User: An isoleucine on one helix of this target, a DUF302 domain-containing protein, sits among charged neighbors and faces the binder, a nanobody. How does the nanobody meet it?

Target: MKYGILKETEYEFEEAIIKLNAELQKEGFGILMRIDLDEKFKAKLGIDFKKYTILGACNPKNAHKAILAEENVGLFLPCNVIVYEKGEKTVVAAIKPTIAMSSTENDAVYEIAKEIEESLKRAINSL

Starting nanobody: QVQLQESGGGLVQAGGSLRLSCAASGTTLSDLFVGWYRQAPGKERELVAGIFPNGRTFYADSVKSRFTISRDNAKNTVYLQMNSLKPEDTAVYYCAAFHEKDLDTQYWGQGTQVTVSS

Co-folded model of the target and the binder:
Amino acid sequence: MKYGILKETEYEFEEAIIKLNAELQKEGFGILMRIDLDEKFKAKLGIDFKKYTILGACNPKNAHKAILAEENVGLFLPCNVIVYEKGEKTVVAAIKPTIAMSSTENDAVYEIAKEIEESLKRAINSL
Amino acid sequence: QVQLQESGGGLVQAGGSLRLSCAASGTTLSDLFVGWYRQAPGKERELVAGIFPNGRTFYADSVKSRFTISRDNAKNTVYLQMNSLKPEDTAVYYCAAFHEKDLDTQYWGQGTQVTVSS
């Protein structure tokens, strides 16, 4: 996928989130935000939807460096990681920071984005 | 104030068994995800078993069929029964608890040492 790092897993939905959290922690990420879109759709629109959750993952050291290099980079933070049901599988996908932050045209930000992206790849691929 | 306390660690021969306990105060463990994690010297901490509020459990492949996580709601305690222990199971074992919807807030115990000798 051009804008994300994706993996299909055989894990149950909530188990996938717990295992993802553990792998992200090895890379220095914390999950700071969770939005359960299926619950929002039900509450706001009355629509039943498959389980679909948006997580905001942040590595504070990299976030701090990125903001010092480019004050407005916070528009792209935290890194979104999505988890959703697809049949009997659970899909996990993380945004590619090198794609998301490319519009800053800032070489220092790009190098930090590459580092973040490699950490996300390791976490996702270890699921 | 939430506190988690592990107990039950010690020295055991390969092939033996131990039962770890995680007793909680200041919270109700049956409302939380509770996981057992372990960390061997020089290695990263790894999740080995978990139990959800609804009672669903899961295990790392390295401990499947040998370890069993369970919860006693009356004692507000989560257990890890460890059977057929191997030297590679040697580690400090930690329990951690958090709400599934609030992964940023986590409660951790201080850890208990498990040593498996050959």

Model: All structures and outcomes here, including any verdict on binding, are computed from predicted complexes rather than measured. Numbering is sequential along each chain, not by an antibody scheme.

That isoleucine is target I18, and binder F33, F52, F58 and F98 gather around it. CDR3 reaches the target's strands, where binder D104 pairs its backbone with I31 and binder K101 forms salt bridges with D36 and helical E39. Each variant is compared with the baseline, the best design so far.

User: What does T28I do in CDR1?

Model: The calculation sees little difference, so the baseline stays. Neither threonine nor isoleucine makes steady contact with the target, leaving the added hydrophobic surface without a partner. Framework L47 loses touch with target A22, at no evident cost.

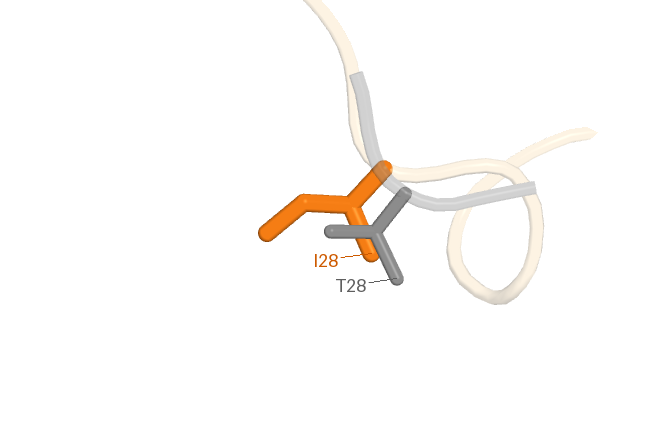
T28I, with no target residue near enough to draw; close-ups show the old side chain in gray, the new one in orange and target residues in blue. Throughout, dashed lines are the polar contacts of just the one model drawn; the text counts only contacts that most of the models share.

User: And F52Y in CDR2?

Model: It is predicted to bind far worse. F52 rests against target E14, E15 and I18, whereas the tyrosine variant cannot be placed with confidence. Only a hydroxyl is added, so the ring tip may lack room, or a suitable hydrogen-bond partner.

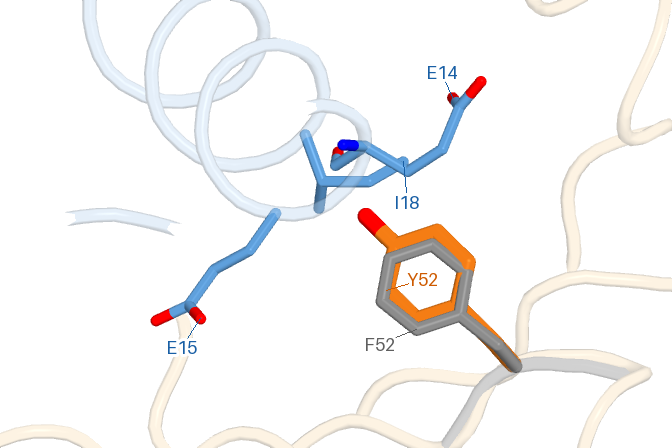
F52Y laid onto the earlier design's pose, beside target E14, E15 and I18.

User: How about F58E and Y59W in CDR2, with K101R in CDR3?

Model: The calculation strongly disfavors the trio. In the baseline, F58 covers target E15, I18 and K19, Y59 grazes K19, and K101 pairs with D36 and E39. The variant has no reliable binding arrangement. A carboxylate beside target E15 and I18 is a plausible problem, but the three mutations cannot be separated.

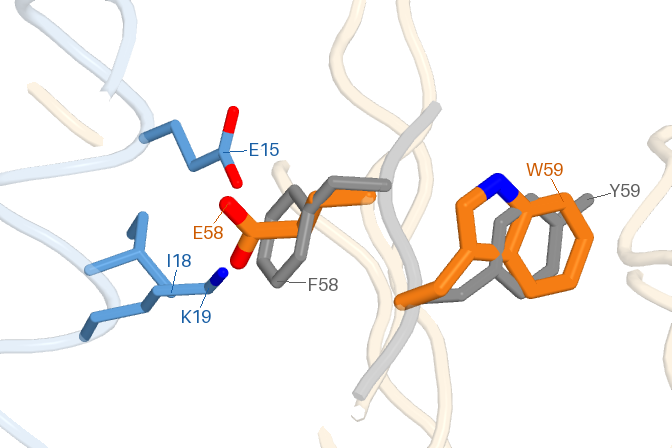
F58E and Y59W laid onto the earlier design's pose, with target E15, I18 and K19.

User: What about F58V by itself?

Model: Predicted binding is far worse, and the complex becomes uncertain. Valine is hydrophobic but short and branched near the backbone, so it probably cannot span target E15, I18 and K19 as the ring does.

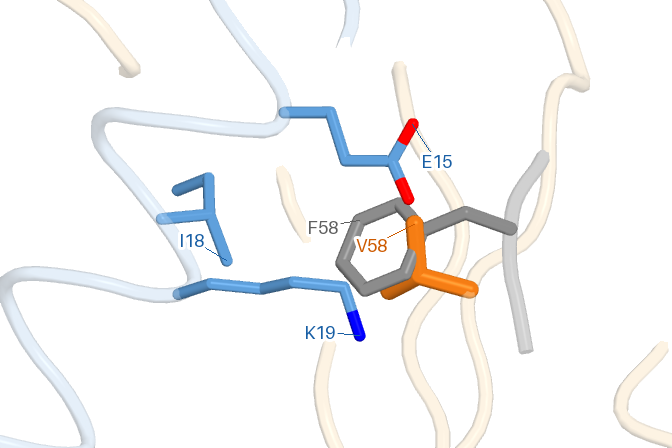
F58V near target E15, I18 and K19.

User: Suppose F52H, F58Y and D104N come together?

Model: That variant is heavily disfavored by the calculation and yields no trustworthy pose. Both rings beside target I18 become more polar, while D104, which adjoins target I31 and L32, loses its charge. Burying polar atoms could be costly, though no single mutation can be blamed.

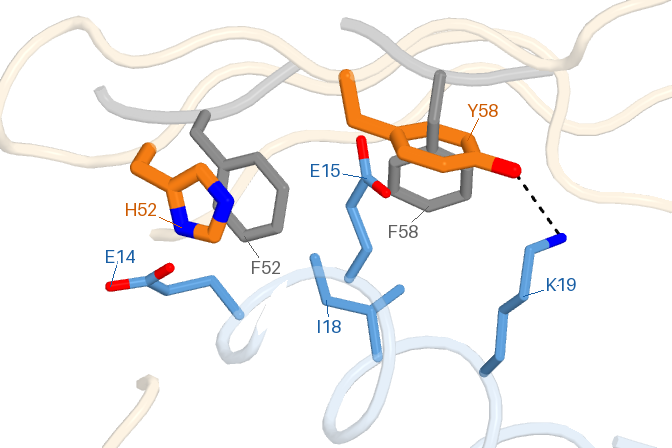
F52H and F58Y with target E14, E15, I18 and K19.

User: What happens with F98N in CDR3?

Model: Predicted binding is about the same. Phenylalanine leans on target I18, while asparagine only brushes it, and binder L103 picks up a contact with target I17. This ring appears dispensable, although the swap earns no place in the baseline.

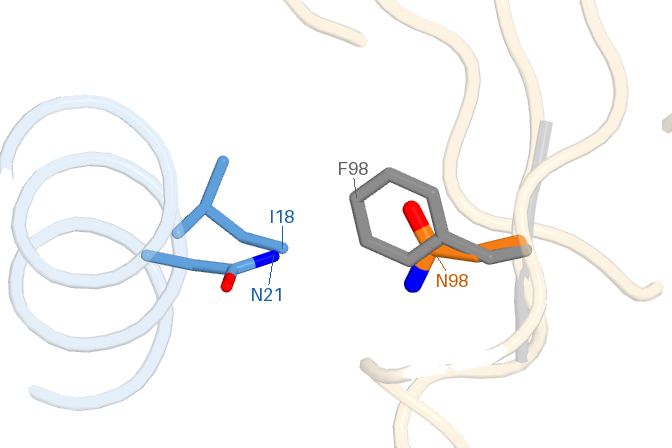
F98N beside target I18 and N21.

User: And F52W?

Model: Tryptophan is predicted to bind much worse. The contacts with target E14, E15 and I18 give way to an unresolved pose. Taken with tyrosine, this suggests that position 52 has little space for anything larger than phenylalanine.

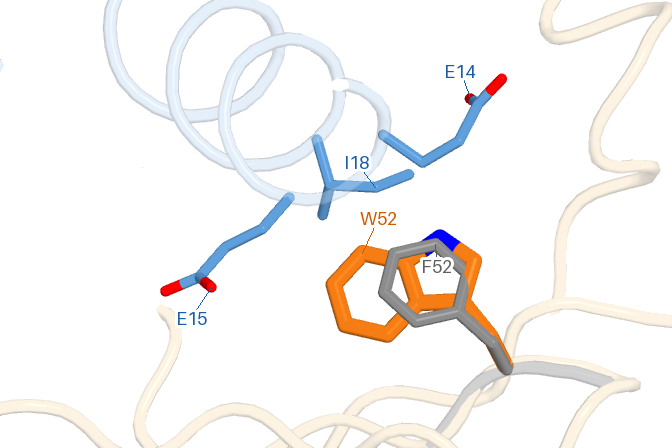
F52W laid onto the earlier design's pose, next to target E14, E15 and I18.

User: How does F33V fare in CDR1?

Model: The calculation is indifferent, and F33 stays. Valine still reaches target I18, and framework L47 gains a contact with target K19. A small hydrophobic side chain seems sufficient on this side of the isoleucine.

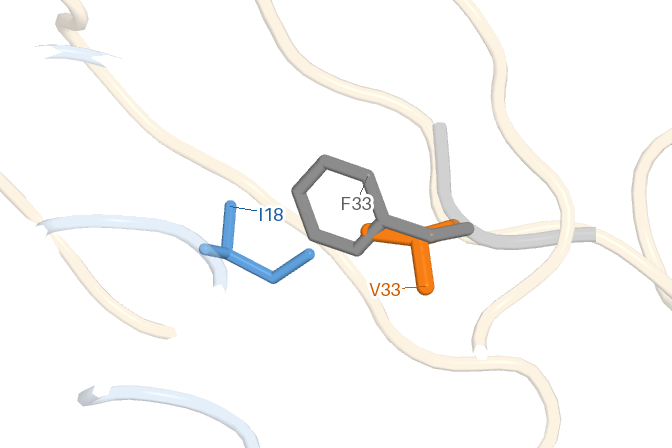
F33V next to target I18.

User: What about F58M?

Model: It comes out roughly level in the calculation, so the baseline is unchanged. Methionine keeps the contacts with target E15, I18 and K19, although binder L47 loses target A22. Its long, flexible chain can follow the carbon portions of glutamate and lysine, which suggests that nonpolar reach matters more here than aromaticity.

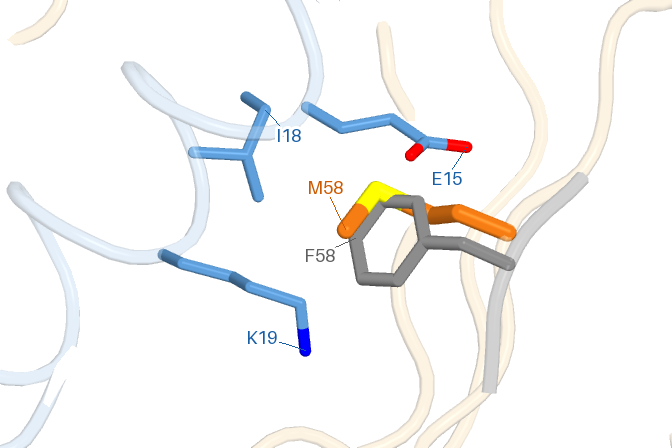
F58M alongside target E15, I18 and K19.

User: What does H99Y do in CDR3?

Model: It is predicted to bind better and joins the baseline. Neither histidine nor tyrosine holds a steady contact with the target, so direct contacts do not explain the gain. An effect on the loop's shape is possible.

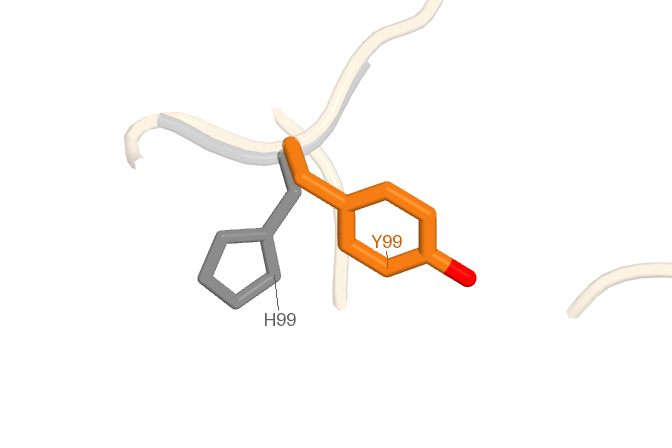
H99Y, with no target residue close enough to show.

User: With Y99 in place, how does F52L compare?

Model: The prediction hardly moves, and F52 is retained. In this baseline the ring touches target E14 and I18, while leucine touches only E14. A smaller nonpolar residue is evidently tolerated, perhaps because other binder residues still cover I18.

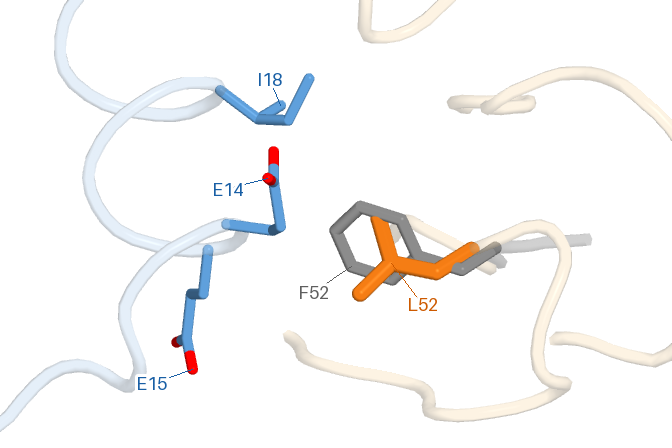
F52L with target E14, E15 and I18.

User: And R56P in CDR2, with E100P and D104F in CDR3?

Model: Together they are predicted to bind far worse, with no dependable pose. In this baseline R56 forms salt bridges with target E12 and E15, E100 has a backbone hydrogen bond to target R34, and D104 lies against target L32. Proline removes those charges and restricts the backbone, while phenylalanine adds bulk. Any of these could contribute.

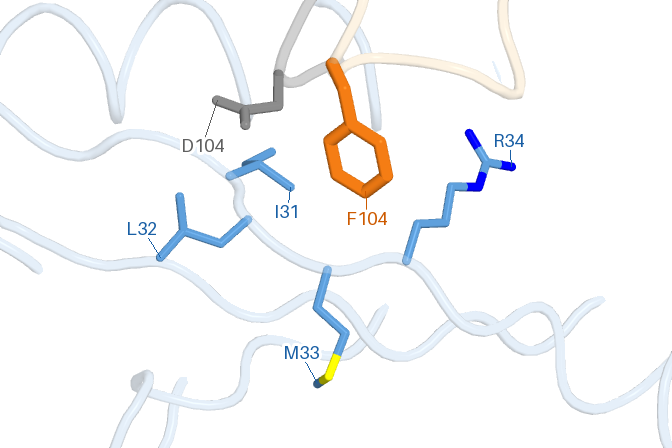
D104F near target I31, L32, M33 and R34.

User: What about D104E alone?

Model: The calculation has no real preference, so D104 remains. Both acids contact target L32. Glutamate keeps the charge and adds one methylene, which this spot seems to accommodate without benefit.

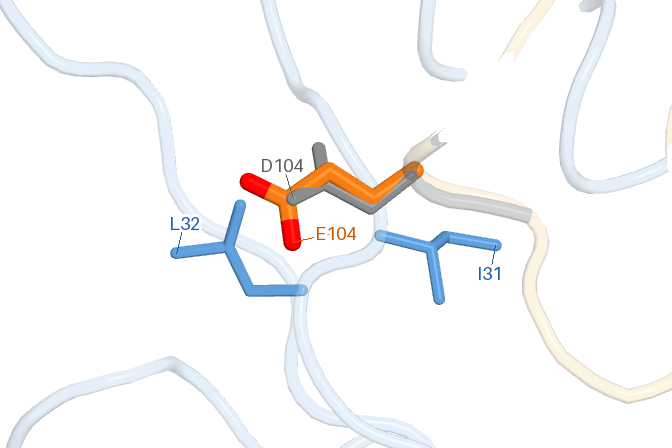
D104E beside target I31 and L32.

User: How does T28I fare on the baseline carrying Y99?

Model: Again, predicted binding is essentially unchanged, and T28 stays. Position 28 has no lasting contact with the target as either residue.

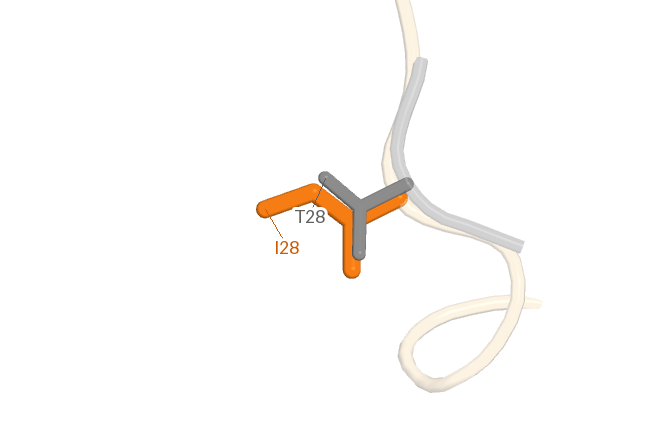
T28I, with no target residue within drawing range.

User: What if binder L32M in CDR1 is combined with F52L and P53S in CDR2?

Model: The combination is favored by the calculation, and all three enter the baseline. Binder positions 32 and 53 have no steady target contact before or after, and L52 keeps target E14 while giving up I18. Since F52L alone is neutral, the gain seems to need at least one of the other mutations. Loop adjustment is conceivable, but the contacts offer no explanation.

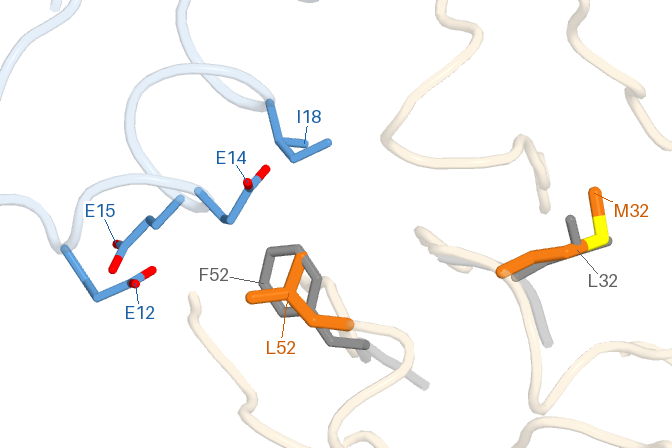
F52L and binder L32M, with target E12, E14, E15 and I18.

User: From there, what does D104Y do?

Model: It is predicted to bind worse and is not kept. Like aspartate in this baseline, tyrosine makes the backbone hydrogen bond to target I31 and contacts target L32. Binder L103 even gains target I17, so lost contacts do not account for the decline. Given the tolerance of glutamate, the position may prefer an acid or dislike a bulky ring.

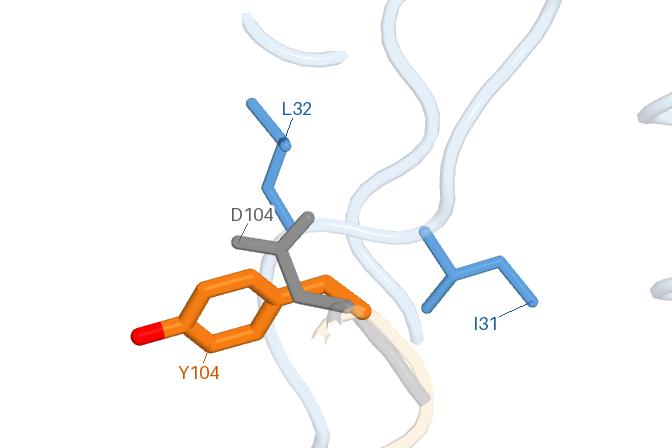
D104Y next to target I31 and L32.

User: And F58W?

Model: The calculation disfavors it by a wide margin. Tryptophan still meets target E15 and K19 but loses I18. Binder E100 also ceases to sit near the like charge of target E14, yet any relief is evidently insufficient. The larger ring probably cannot settle against the isoleucine as phenylalanine and methionine do.

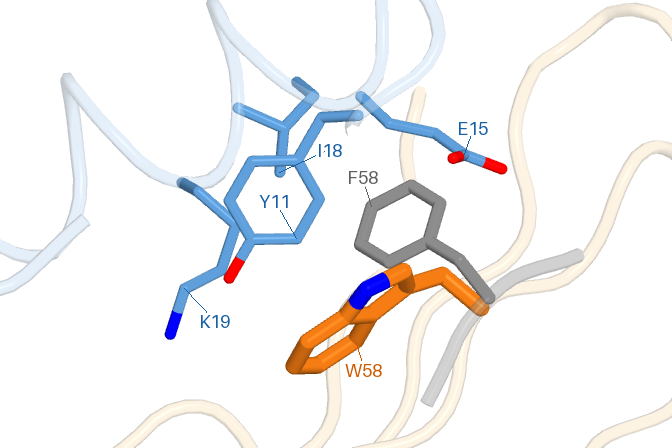
F58W among target Y11, E15, I18 and K19.

User: What about T105N in CDR3?

Model: Predicted binding improves, and N105 is carried forward. Neither residue steadily touches the target, so the contacts leave this unexplained. Asparagine allows backbone conformations that threonine resists, which might suit the loop.

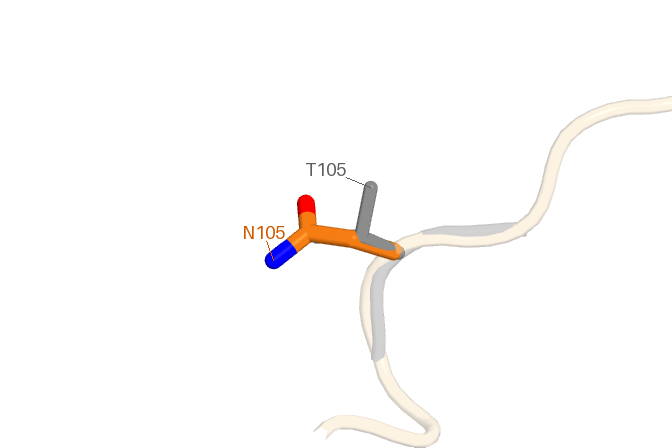
T105N, with no target residue close enough to appear.

User: Which design is best overall, and what does this target want?

Model: The best carries binder mutations L32M, F52L, P53S, H99Y and T105N. It is predicted to bind far better than the start, with a confidently modelled interface.

Final nanobody: QVQLQESGGGLVQAGGSLRLSCAASGTTLSDMFVGWYRQAPGKERELVAGILSNGRTFYADSVKSRFTISRDNAKNTVYLQMNSLKPEDTAVYYCAAFYEKDLDNQYWGQGTQVTVSS

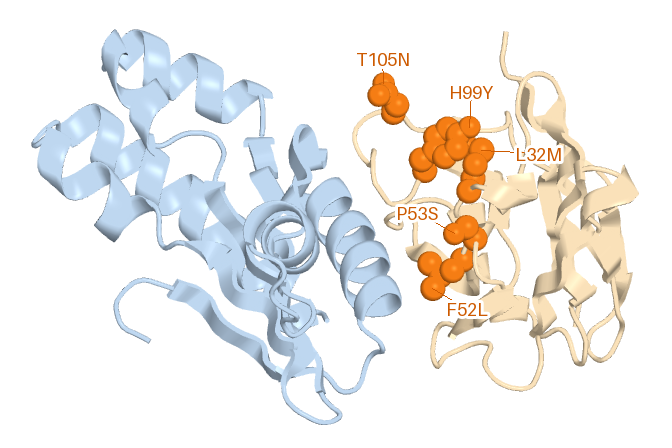
The whole final complex, with the target in pale blue, the binder in pale orange and side chains that differ from the start as orange spheres.

The predictions favor carefully sized nonpolar side chains against the helix bearing target I18. Binder position 58 suits phenylalanine or methionine, which span target E15, I18 and K19; avoid short valine and bulky tryptophan. Position 52 accepts phenylalanine or leucine beside target E14; avoid tyrosine and tryptophan. Positions 33 and 98 are more forgiving, tolerating valine and asparagine respectively.

Along the target's strands, the favored design keeps backbone hydrogen bonds from binder E100 to R34 and from binder D104 to I31, with either acid preferred over tyrosine at 104. It also retains binder K101 paired with target D36 and E39, L103 against target I31, Q106 bonded to target Q25 and R56 beside target E12, though none of these is tested alone.

Beyond preserving those contacts, the predictions favor exploring nearby loop positions that do not steadily touch the target, since every improved variant includes a mutation at such a position.